User: The target is a DUF1476 domain-containing protein from Hyphomicrobiales: MSALKKRARALEDEFAYQQEFMFKAQARRNALLGLWAANTMHRPDGDAYARELAMADVGAPDGAFNRVRADLRSAGVDCPDEELRDRMVVMLKDVARDMRGY

The starting binder is a nanobody, numbered sequentially along its chain: QVQLQESGGGLVQAGGSLRLSCAASERLFNIETMGWFRQGPGKEREFAAAIYFLNGRTYYADSVKGRFTISRDNDKNTVYLQMNSLKPDDTAVYYCAASTEILPENPDDPDAYDYWGQGTQVTVSS

Computed backbone of the complex, before any changes:
């Protein structure tokens, strides 16, 4: 394998690692959002709700946001869109820091 | 490649204590749950304890509740099983297991786990 092909493979491997990291970080953030939302709505099924949200963005950008927003409204919880998005931003930062281990 | 390495097994008298450790490789950001299973002589492998990484929730088999404590290192590379008030019936090979599933529905089911250690022997003498 030429030196150029070895370098190209290394760059592809690093890109794949970063994509997997971000995918996992978003899934963890969505699960944490689900735990928070289920507790806020007084749902007894918090782990199940969080598990469903972990993958809610697959094929549907903002899937977790839209579902949590709708469920909070149905439960009579007042949470403006901006506050929900701000919570999600903070959660993602915390998850990513936690996953990096520093 | 995910590698799990158990340590801390050995021989101990009934009533004594041991602390098992399981270290996962440092680049394992995708591990979401770790647990301990055990297999005694002539028995099937059975669940002992598990911890979810996301929320820190722990689960224990009834046979070890109150005597065993699972915990996670702050560095996130290692989980521990503190085993107190050991009985001869606790004699088994103890296996560390890890799952990439967020909040697995059945943390006591071996099929929930993707990676397994080689096992460490715990022998409790009377």
């Amino acid at each position: 394998m030429s030196a150029l092909k070895k370098r190209a493979r290394a760059l592809e491997d690093e890109f794949a690692y970063q994509q997997e990291f971000m995918f996992k970080a978003q899934a963890r953030r969505n699960a944490l959002l689900g735990l928070w939302a289920a507790n806020t709505m007084h749902r007894p099924d918090g782990d199940a709700y969080a598990r469903e949200l972990a993958m809610a963005d697959v094929g549907a950008p903002d899937g977790a946001f839209n579902r949590v927003r709708a469920d909070l409204r149905s439960a009579g919880v007042d949470c403006p869109d901006e506050e929900l998005r701000d919570r999600m931003v903070v959660m993602l930062k915390d998850v990513a820091r936690d996953m990096r281990g520093y | 490649q995910v590698q799990l390495q158990e340590s801390g097994g050995g021989l101990v008298q009934a009533g004594g204590s041991l602390r098992l450790s399981c270290a996962a490789s440092e680049r394992l950001f995708n591990i979401e749950t770790m647990g301990w299973f055990r297999q005694g002589p002539g028995k099937e492998r059975e669940f002992a304890a598990a911890i979810y990484f996301l929320n820190g929730r722990t689960y224990y088999a009834d046979s070890v509740k109150g005597r065993f404590t699972i915990s996670r290192d702050n560095d996130k590379n290692t989980v521990y099983l503190q085993m107190n008030s050991l009985k001869p019936d606790d004699t088994a090979v103890y296996y560390c297991a890890a799952s990439t599933e967020i909040l697995p529905e059945n943390p006591d089911d071996p099929d929930a786990y993707d990676y397994w250690g080689q096992g460490t022997q715990v022998t409790v003498s009377s």

How does it sit?

Reply: All structures and binding outcomes here come from computation, not measurement. The nanobody lies across a helical surface. In CDR1, F29 rests among target Y17, E20, F21, K24 and M99, while E32 forms salt bridges with target K24 and R28. In CDR2, L54 and N55 cover a greasy patch around target L32 and L35, and R57 and Y59 engage target D47. CDR3 reaches target K24, A27, R28 and R51. Each round is compared with the template, the best design so far.

User: What comes of swapping R to W at position 27, L to H at 54, N to G at 55 and P to L at 104?

Reply: R27 touches target Y17, L54 target R28, A31 and L32, and N55 target L35; P104 grazes target R51. Predicted binding is greatly reduced. W27 only brushes target M99, H54 loses target A31 and G55 has no lasting contact. Thinner coverage of the greasy patch may contribute.

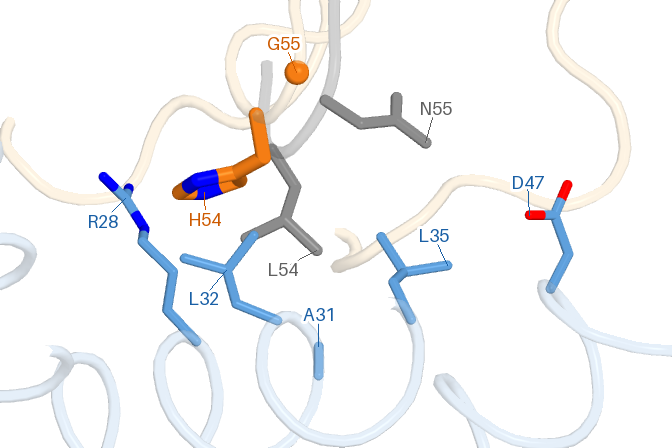
L to H at 54 and N to G at 55 near target L32 and L35, with old side chains gray, new ones orange and target residues blue. These views use one predicted model apiece and draw its polar contacts as dashes; the text counts only contacts that most of the models share.

User: And R to M at position 27 with N to H at 55?

Reply: The old residues meet target Y17 and L35, respectively. Predicted binding is improved, and this becomes the template. M27 makes no lasting contact, but H55 keeps target L35 and hydrogen-bonds to target D47, while L54 also reaches L35. Histidine plausibly suits this border between greasy and charged surface, though neither swap is isolated.

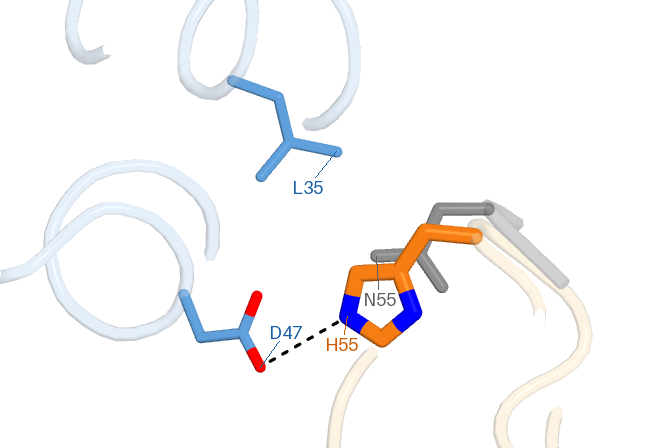
N to H at 55 beside target L35 and D47.

User: What about N to D at position 30?

Reply: N30 skims target E20 and K24. Predicted binding is essentially unchanged, so the template stays. D30 only brushes K24, probably too lightly for its charge to matter.

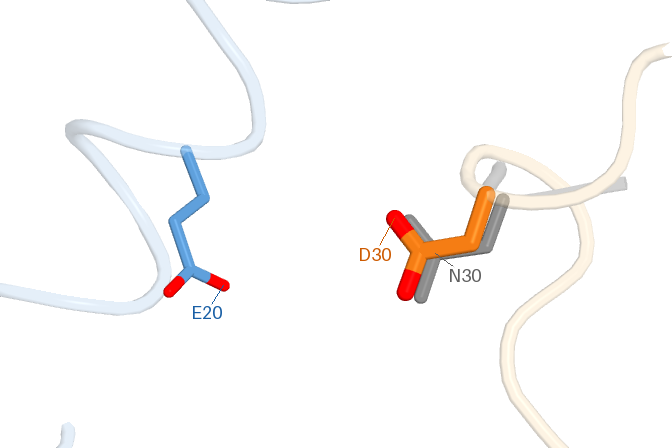
N to D at 30 near target E20.

User: Suppose we swap L to V at position 28, N to R at 30, H to R at 55 and I to E at 102?

Reply: L28 has no stable contact, N30 skims target E20 and K24, H55 holds target L35 and D47, and I102 lies against target A27 and R28. The variant is far inferior by the score, with no reliable placement on the target. Burying glutamate against A27 could be costly, but contacts cannot confirm that.

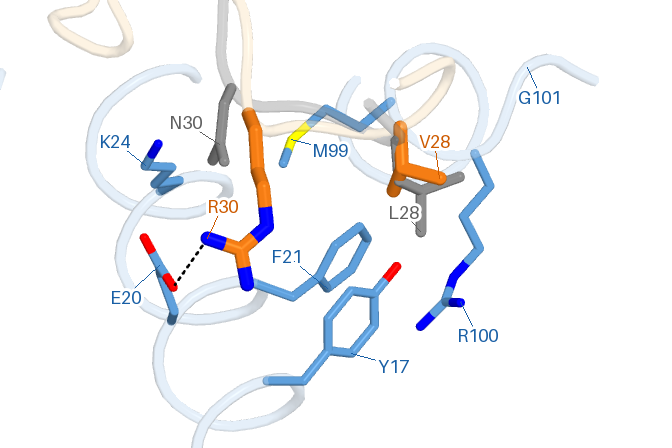
N to R at 30 and L to V at 28, with target Y17, E20, F21 and K24.

User: How does E to D at position 32 fare?

Reply: E32 pairs with target K24 and R28. This swap is superior by the score and enters the template. D32 keeps both salt bridges, while binder F29 and N77 gain contact with target Y102. The shorter acid may let CDR1 settle closer.

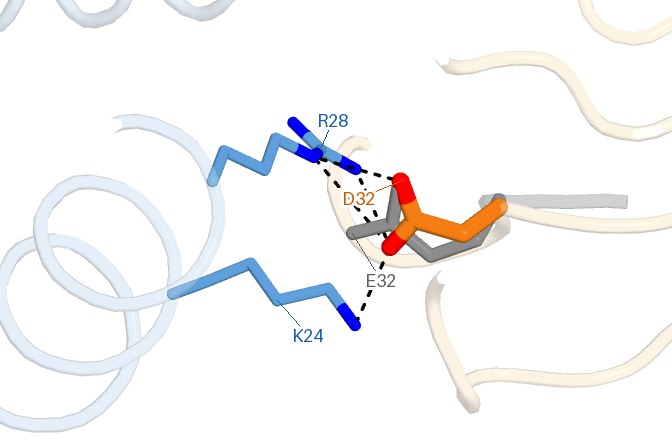
E to D at 32 with target K24 and R28.

User: What about L to Q at position 54 and T to L at 100?

Reply: L54 covers target A31, L32 and L35; T100 has a backbone hydrogen bond with target K24. Predicted binding is sharply reduced, and the complex is too uncertain to interpret. Polar glutamine may suit the greasy patch poorly, but either swap could be responsible.

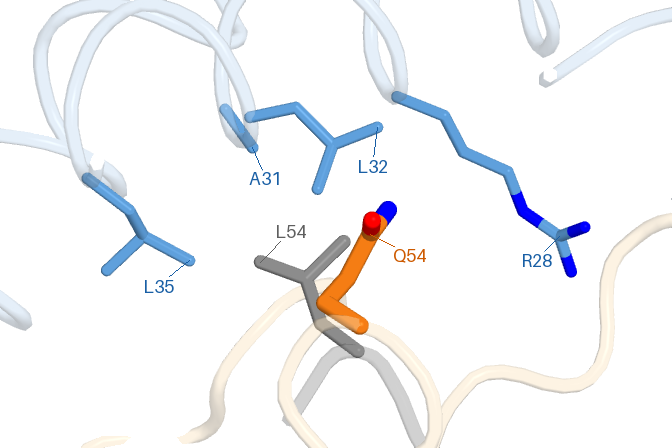
L to Q at 54 beside target A31, L32 and L35.

User: And N to E at position 30, T to E at 100, E to Y at 101 and L to Y at 103?

Reply: In this template N30 hydrogen-bonds to target E20 and K24. T100 also bonds to K24, which E101 grazes, and L103 meets target D47, A50 and R51. By the score, this is far inferior. No dependable binding arrangement emerges, leaving the cause unclear.

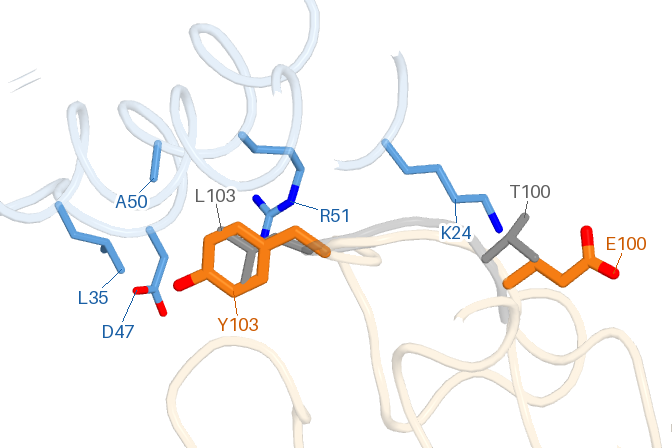
L to Y at 103 and T to E at 100, with target K24, D47, A50 and R51.

User: What happens with F to A at position 29, R to K at 57, I to F at 102 and E to G at 105?

Reply: F29 nestles among target Y17, E20, F21, M99 and Y102. R57 pairs with target D47, I102 meets target A27 and R28, and E105 touches target R51. Predicted binding is heavily reduced, with no trustworthy pose. Removing the ring at 29 probably empties a hydrophobic site, though the other swaps may contribute.

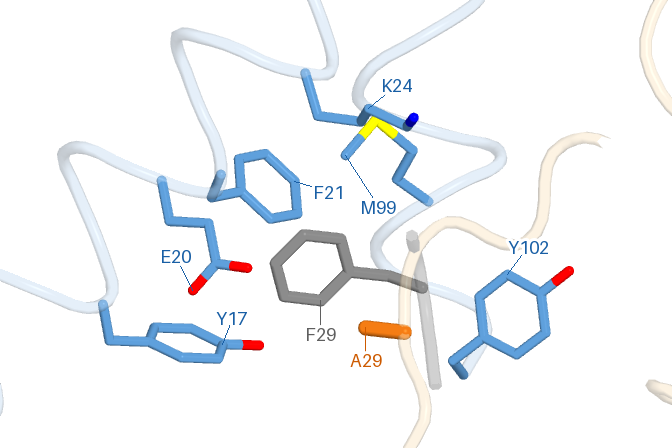
F to A at 29, overlaid on the earlier design's pose, near target Y17, F21, M99 and Y102.

User: And L to A at position 28?

Reply: L28 just brushes target Y102. Predicted binding is about the same, and the template stands. A28 has no lasting contact, suggesting this side chain contributes little.

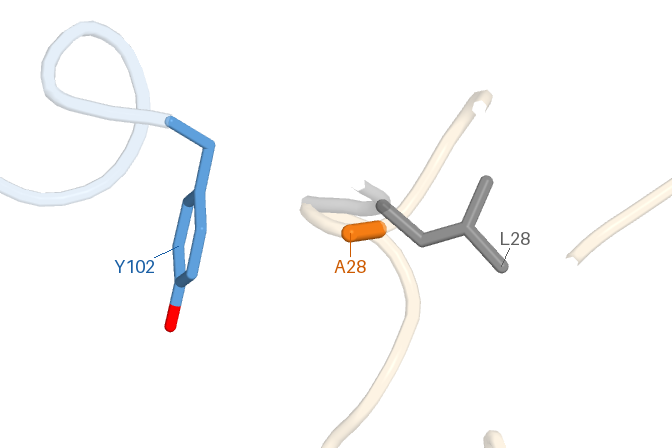
L to A at 28 near target Y102.

User: What if L to A at position 28 comes with N to S at 30, D to E at 32 and H to N at 55?

Reply: L28 brushes target Y102, N30 bonds to target E20 and K24, D32 pairs with target K24 and R28, and H55 holds target L35 and D47. Predicted binding is much reduced. The salt bridges survive, but S30 loses E20, N55 loses L35, and binder F29 and N77 leave Y102. Undoing the earlier swaps at 32 and 55 likely contributes.

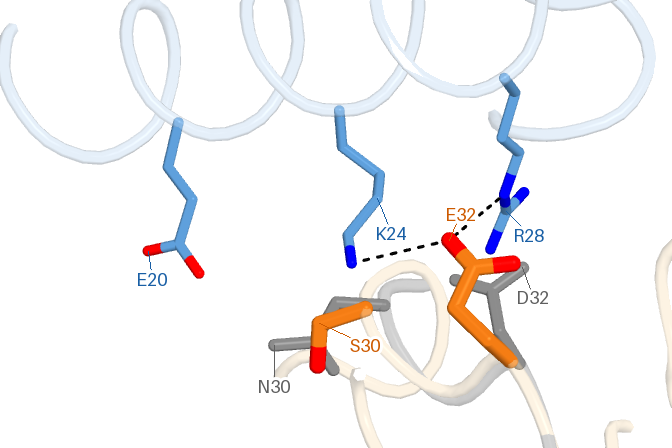
D to E at 32 and N to S at 30, with target E20, K24 and R28.

User: How about L to M at position 103?

Reply: L103 touches target D47 and A50, with a backbone hydrogen bond to target R51. The result is inferior by the score. M103 keeps these and leans on R51, but binder N77 loses target Y102. Local contacts do not explain the decline.

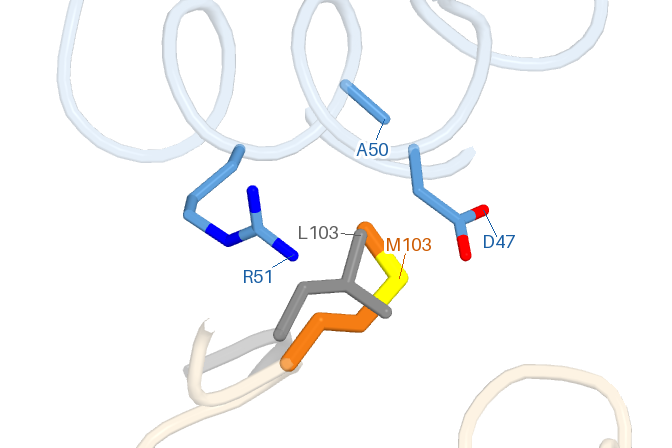
L to M at 103 with target D47, A50 and R51.

User: And Y to W at position 52 with I to W at 102?

Reply: Y52 grazes target D47, and I102 sits against target A27 and R28. The pair leaves predicted binding strongly reduced. W52 makes no lasting contact. W102 additionally reaches target A54, but CDR1 loses links to target E20, R28 and Y102. The extra bulk may push the binder out of position.

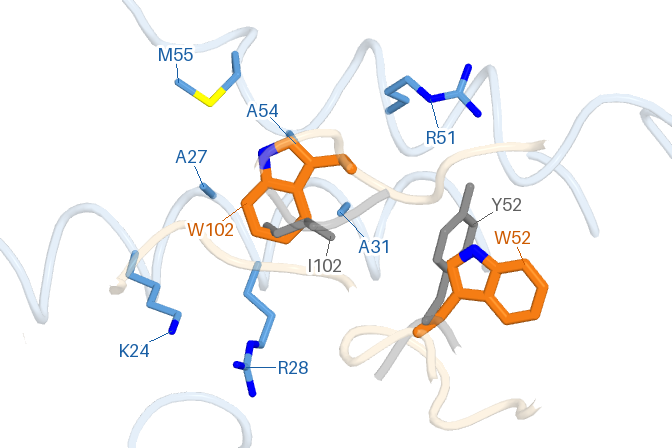
I to W at 102 and Y to W at 52, with target A27, R28 and A54.

User: What about T to F at position 100 and I to M at 102?

Reply: T100 bonds through its backbone to target K24; I102 meets target A27 and R28. Predicted binding is reduced. Those contacts persist, M102 adds target A31, and E105 forms a salt bridge with target R51. However, I31 loses its backbone bond to R28 and N77 leaves target Y102, so changes in CDR3 may disturb the fit elsewhere.

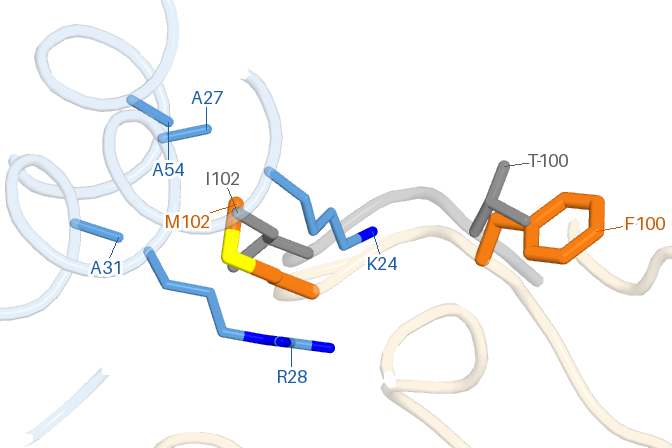
I to M at 102 and T to F at 100, with target K24, A27, R28 and A31.

User: Suppose we swap M to R at position 27, F to Y at 29, H to S at 55 and R to S at 57?

Reply: M27 has no stable contact, F29 occupies the site around target Y17 and F21, H55 holds target L35 and D47, and R57 pairs with D47. Predicted binding is improved, making this the template. R27 touches target Y102, and Y29 keeps the aromatic site, though not target E20. Both serines hydrogen-bond to D47, and Y52 now rests against it, while L54 trades target A31 and L35 for R28. Small hydroxyl side chains may fit snugly around the acid, but no swap earns individual credit.

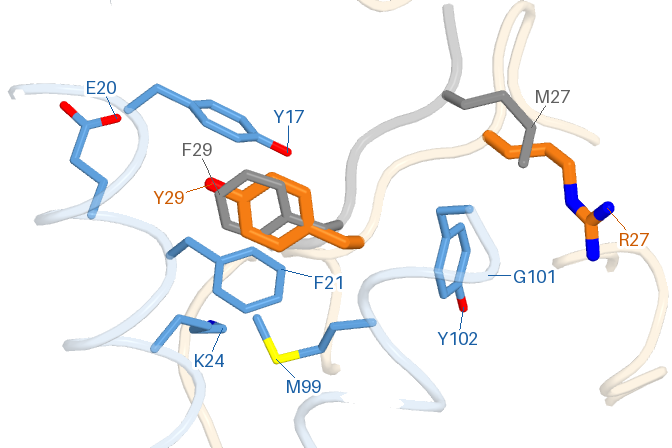
F to Y at 29 and M to R at 27, with target Y17, F21, M99 and Y102.

User: What does S to T at position 55 do?

Reply: S55 touches target L35 and hydrogen-bonds to target D47. Threonine is inferior by the score. It keeps L35 but loses the bond, perhaps because its extra methyl turns the hydroxyl away.

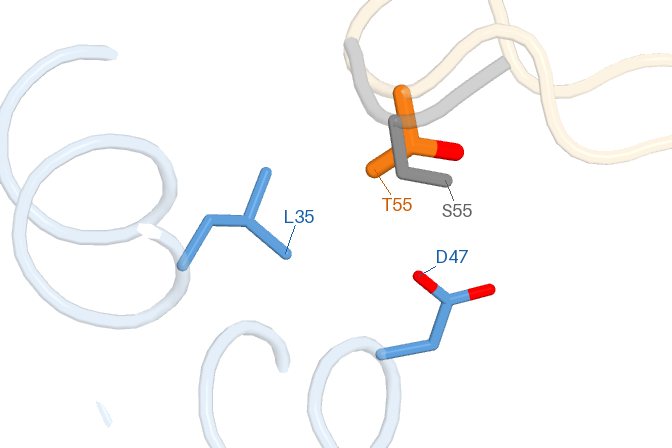
S to T at 55 beside target L35 and D47.

User: And Y to F at position 29 with S to N at 55?

Reply: Y29 lies among target Y17, F21, M99 and Y102, while S55 spans target L35 and D47. Predicted binding is substantially reduced. F29 gains target E20 but loses Y102. N55 still bonds to D47 but leaves L35, and binder Y52 and S57 lose D47. Both regions seem to loosen, so the blame cannot be divided.

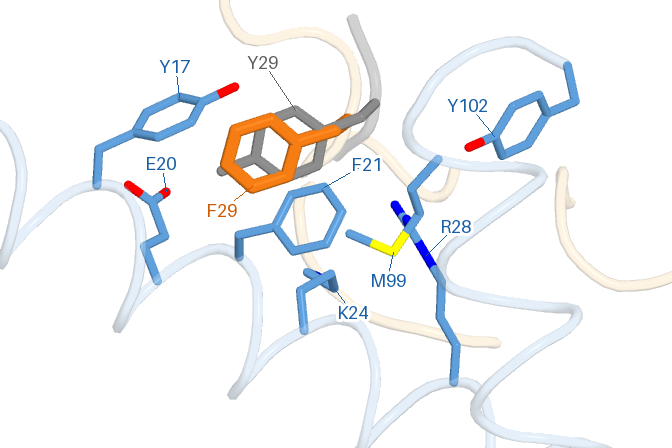
Y to F at 29 with target Y17, F21, M99 and Y102.

User: How about S to Y at position 57?

Reply: S57 hydrogen-bonds to target D47. The score puts this variant far below the template. Y57 rests against D47 without the bond. A ring probably cannot replace the polar pairing that serine or arginine provides.

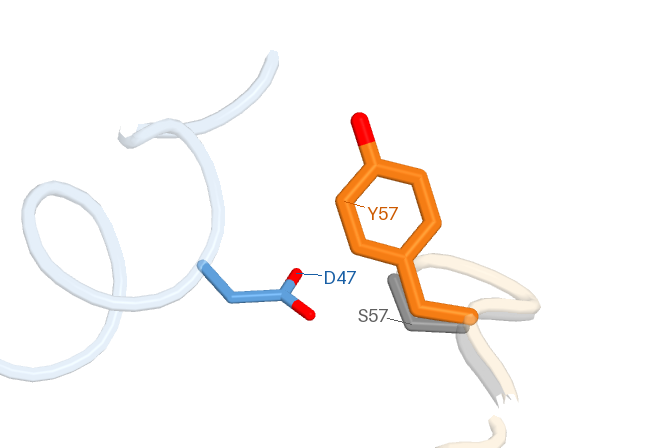
S to Y at 57 beside target D47.

User: And Y to L at position 29 with S to F at 55?

Reply: Y29 meets target Y17, F21, M99 and Y102; S55 meets target L35 and D47. Predicted binding is greatly reduced. Of the ring's partners, L29 retains only Y17. F55 spreads over target A31, L32, L35 and A50, but the D47 bonds from 55 and 57 vanish. The added greasy contact apparently cannot offset these losses.

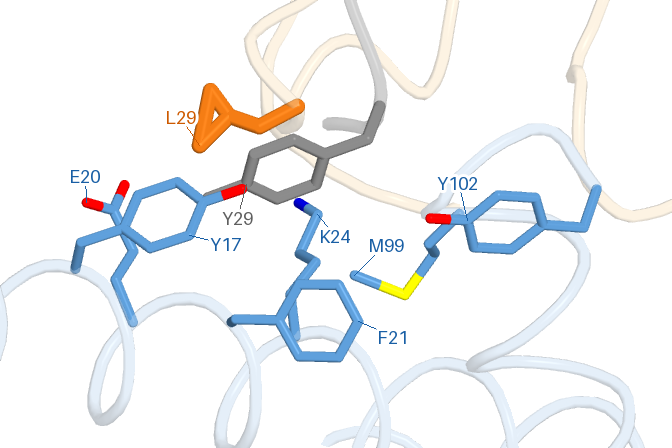
Y to L at 29 with target Y17, F21, M99 and Y102.

User: What about L to D at position 54?

Reply: L54 lies against target R28 and L32. Aspartate is far inferior by the score. It keeps both contacts and adds a salt bridge with R28, but Y29 loses target F21 and its backbone bond to R28. The acid may divert R28, and burying charge beside L32 is probably costly.

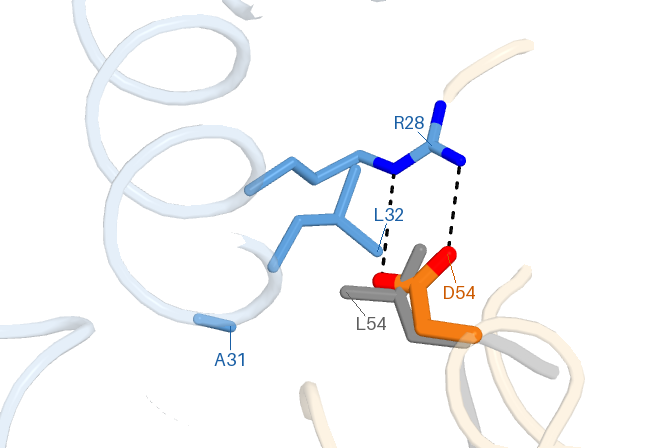
L to D at 54 with target R28, A31 and L32.

User: Which design comes out best overall?

Reply: The current template, whose predicted binding is greatly improved over the start, with a confidently modelled interface. It carries F to Y at position 29, E to D at 32, N to S at 55 and R to S at 57, with arginine back at 27.

Its sequence is: QVQLQESGGGLVQAGGSLRLSCAASERLYNIDTMGWFRQGPGKEREFAAAIYFLSGSTYYADSVKGRFTISRDNDKNTVYLQMNSLKPDDTAVYYCAASTEILPENPDDPDAYDYWGQGTQVTVSS

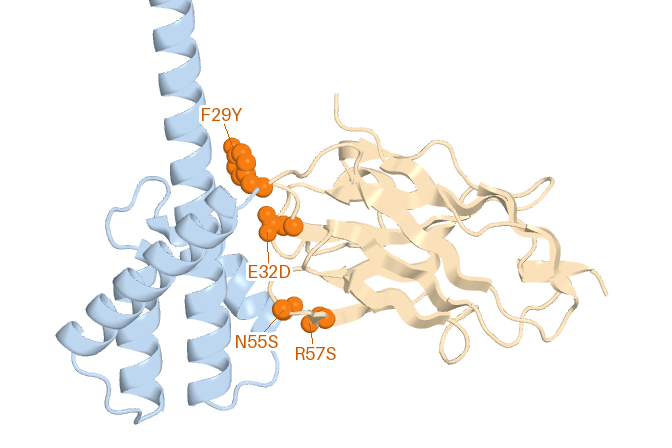
The whole final complex, with the target pale blue, the binder pale orange and side chains that differ from the start as orange spheres.

User: What does this target want from a binder?

Reply: The predictions favor an aromatic ring at binder position 29, facing target Y17, F21, M99 and Y102, and a short acid at 32 for target K24 and R28. Backbone hydrogen bonds from 29, 30, 31 and 100 also engage those basic residues. They favor leucine at 54 against target L32, and hydrogen-bond donors around target D47: serines at 55 and 57, alongside Y59. In CDR3, they favor keeping I102 against target A27 and R28, and L103 against target A50 and R51. Positions 28 and 30 each tolerate the swap tried alone.

The predictions disfavor charge at 54, threonine at 55, tyrosine at 57 and methionine at 103. Removing the ring at 29 and adding bulk at 100 or 102 also look risky, although these appear only in combinations. An extra contact or salt bridge can come with poorer predicted binding when the existing fit is disturbed.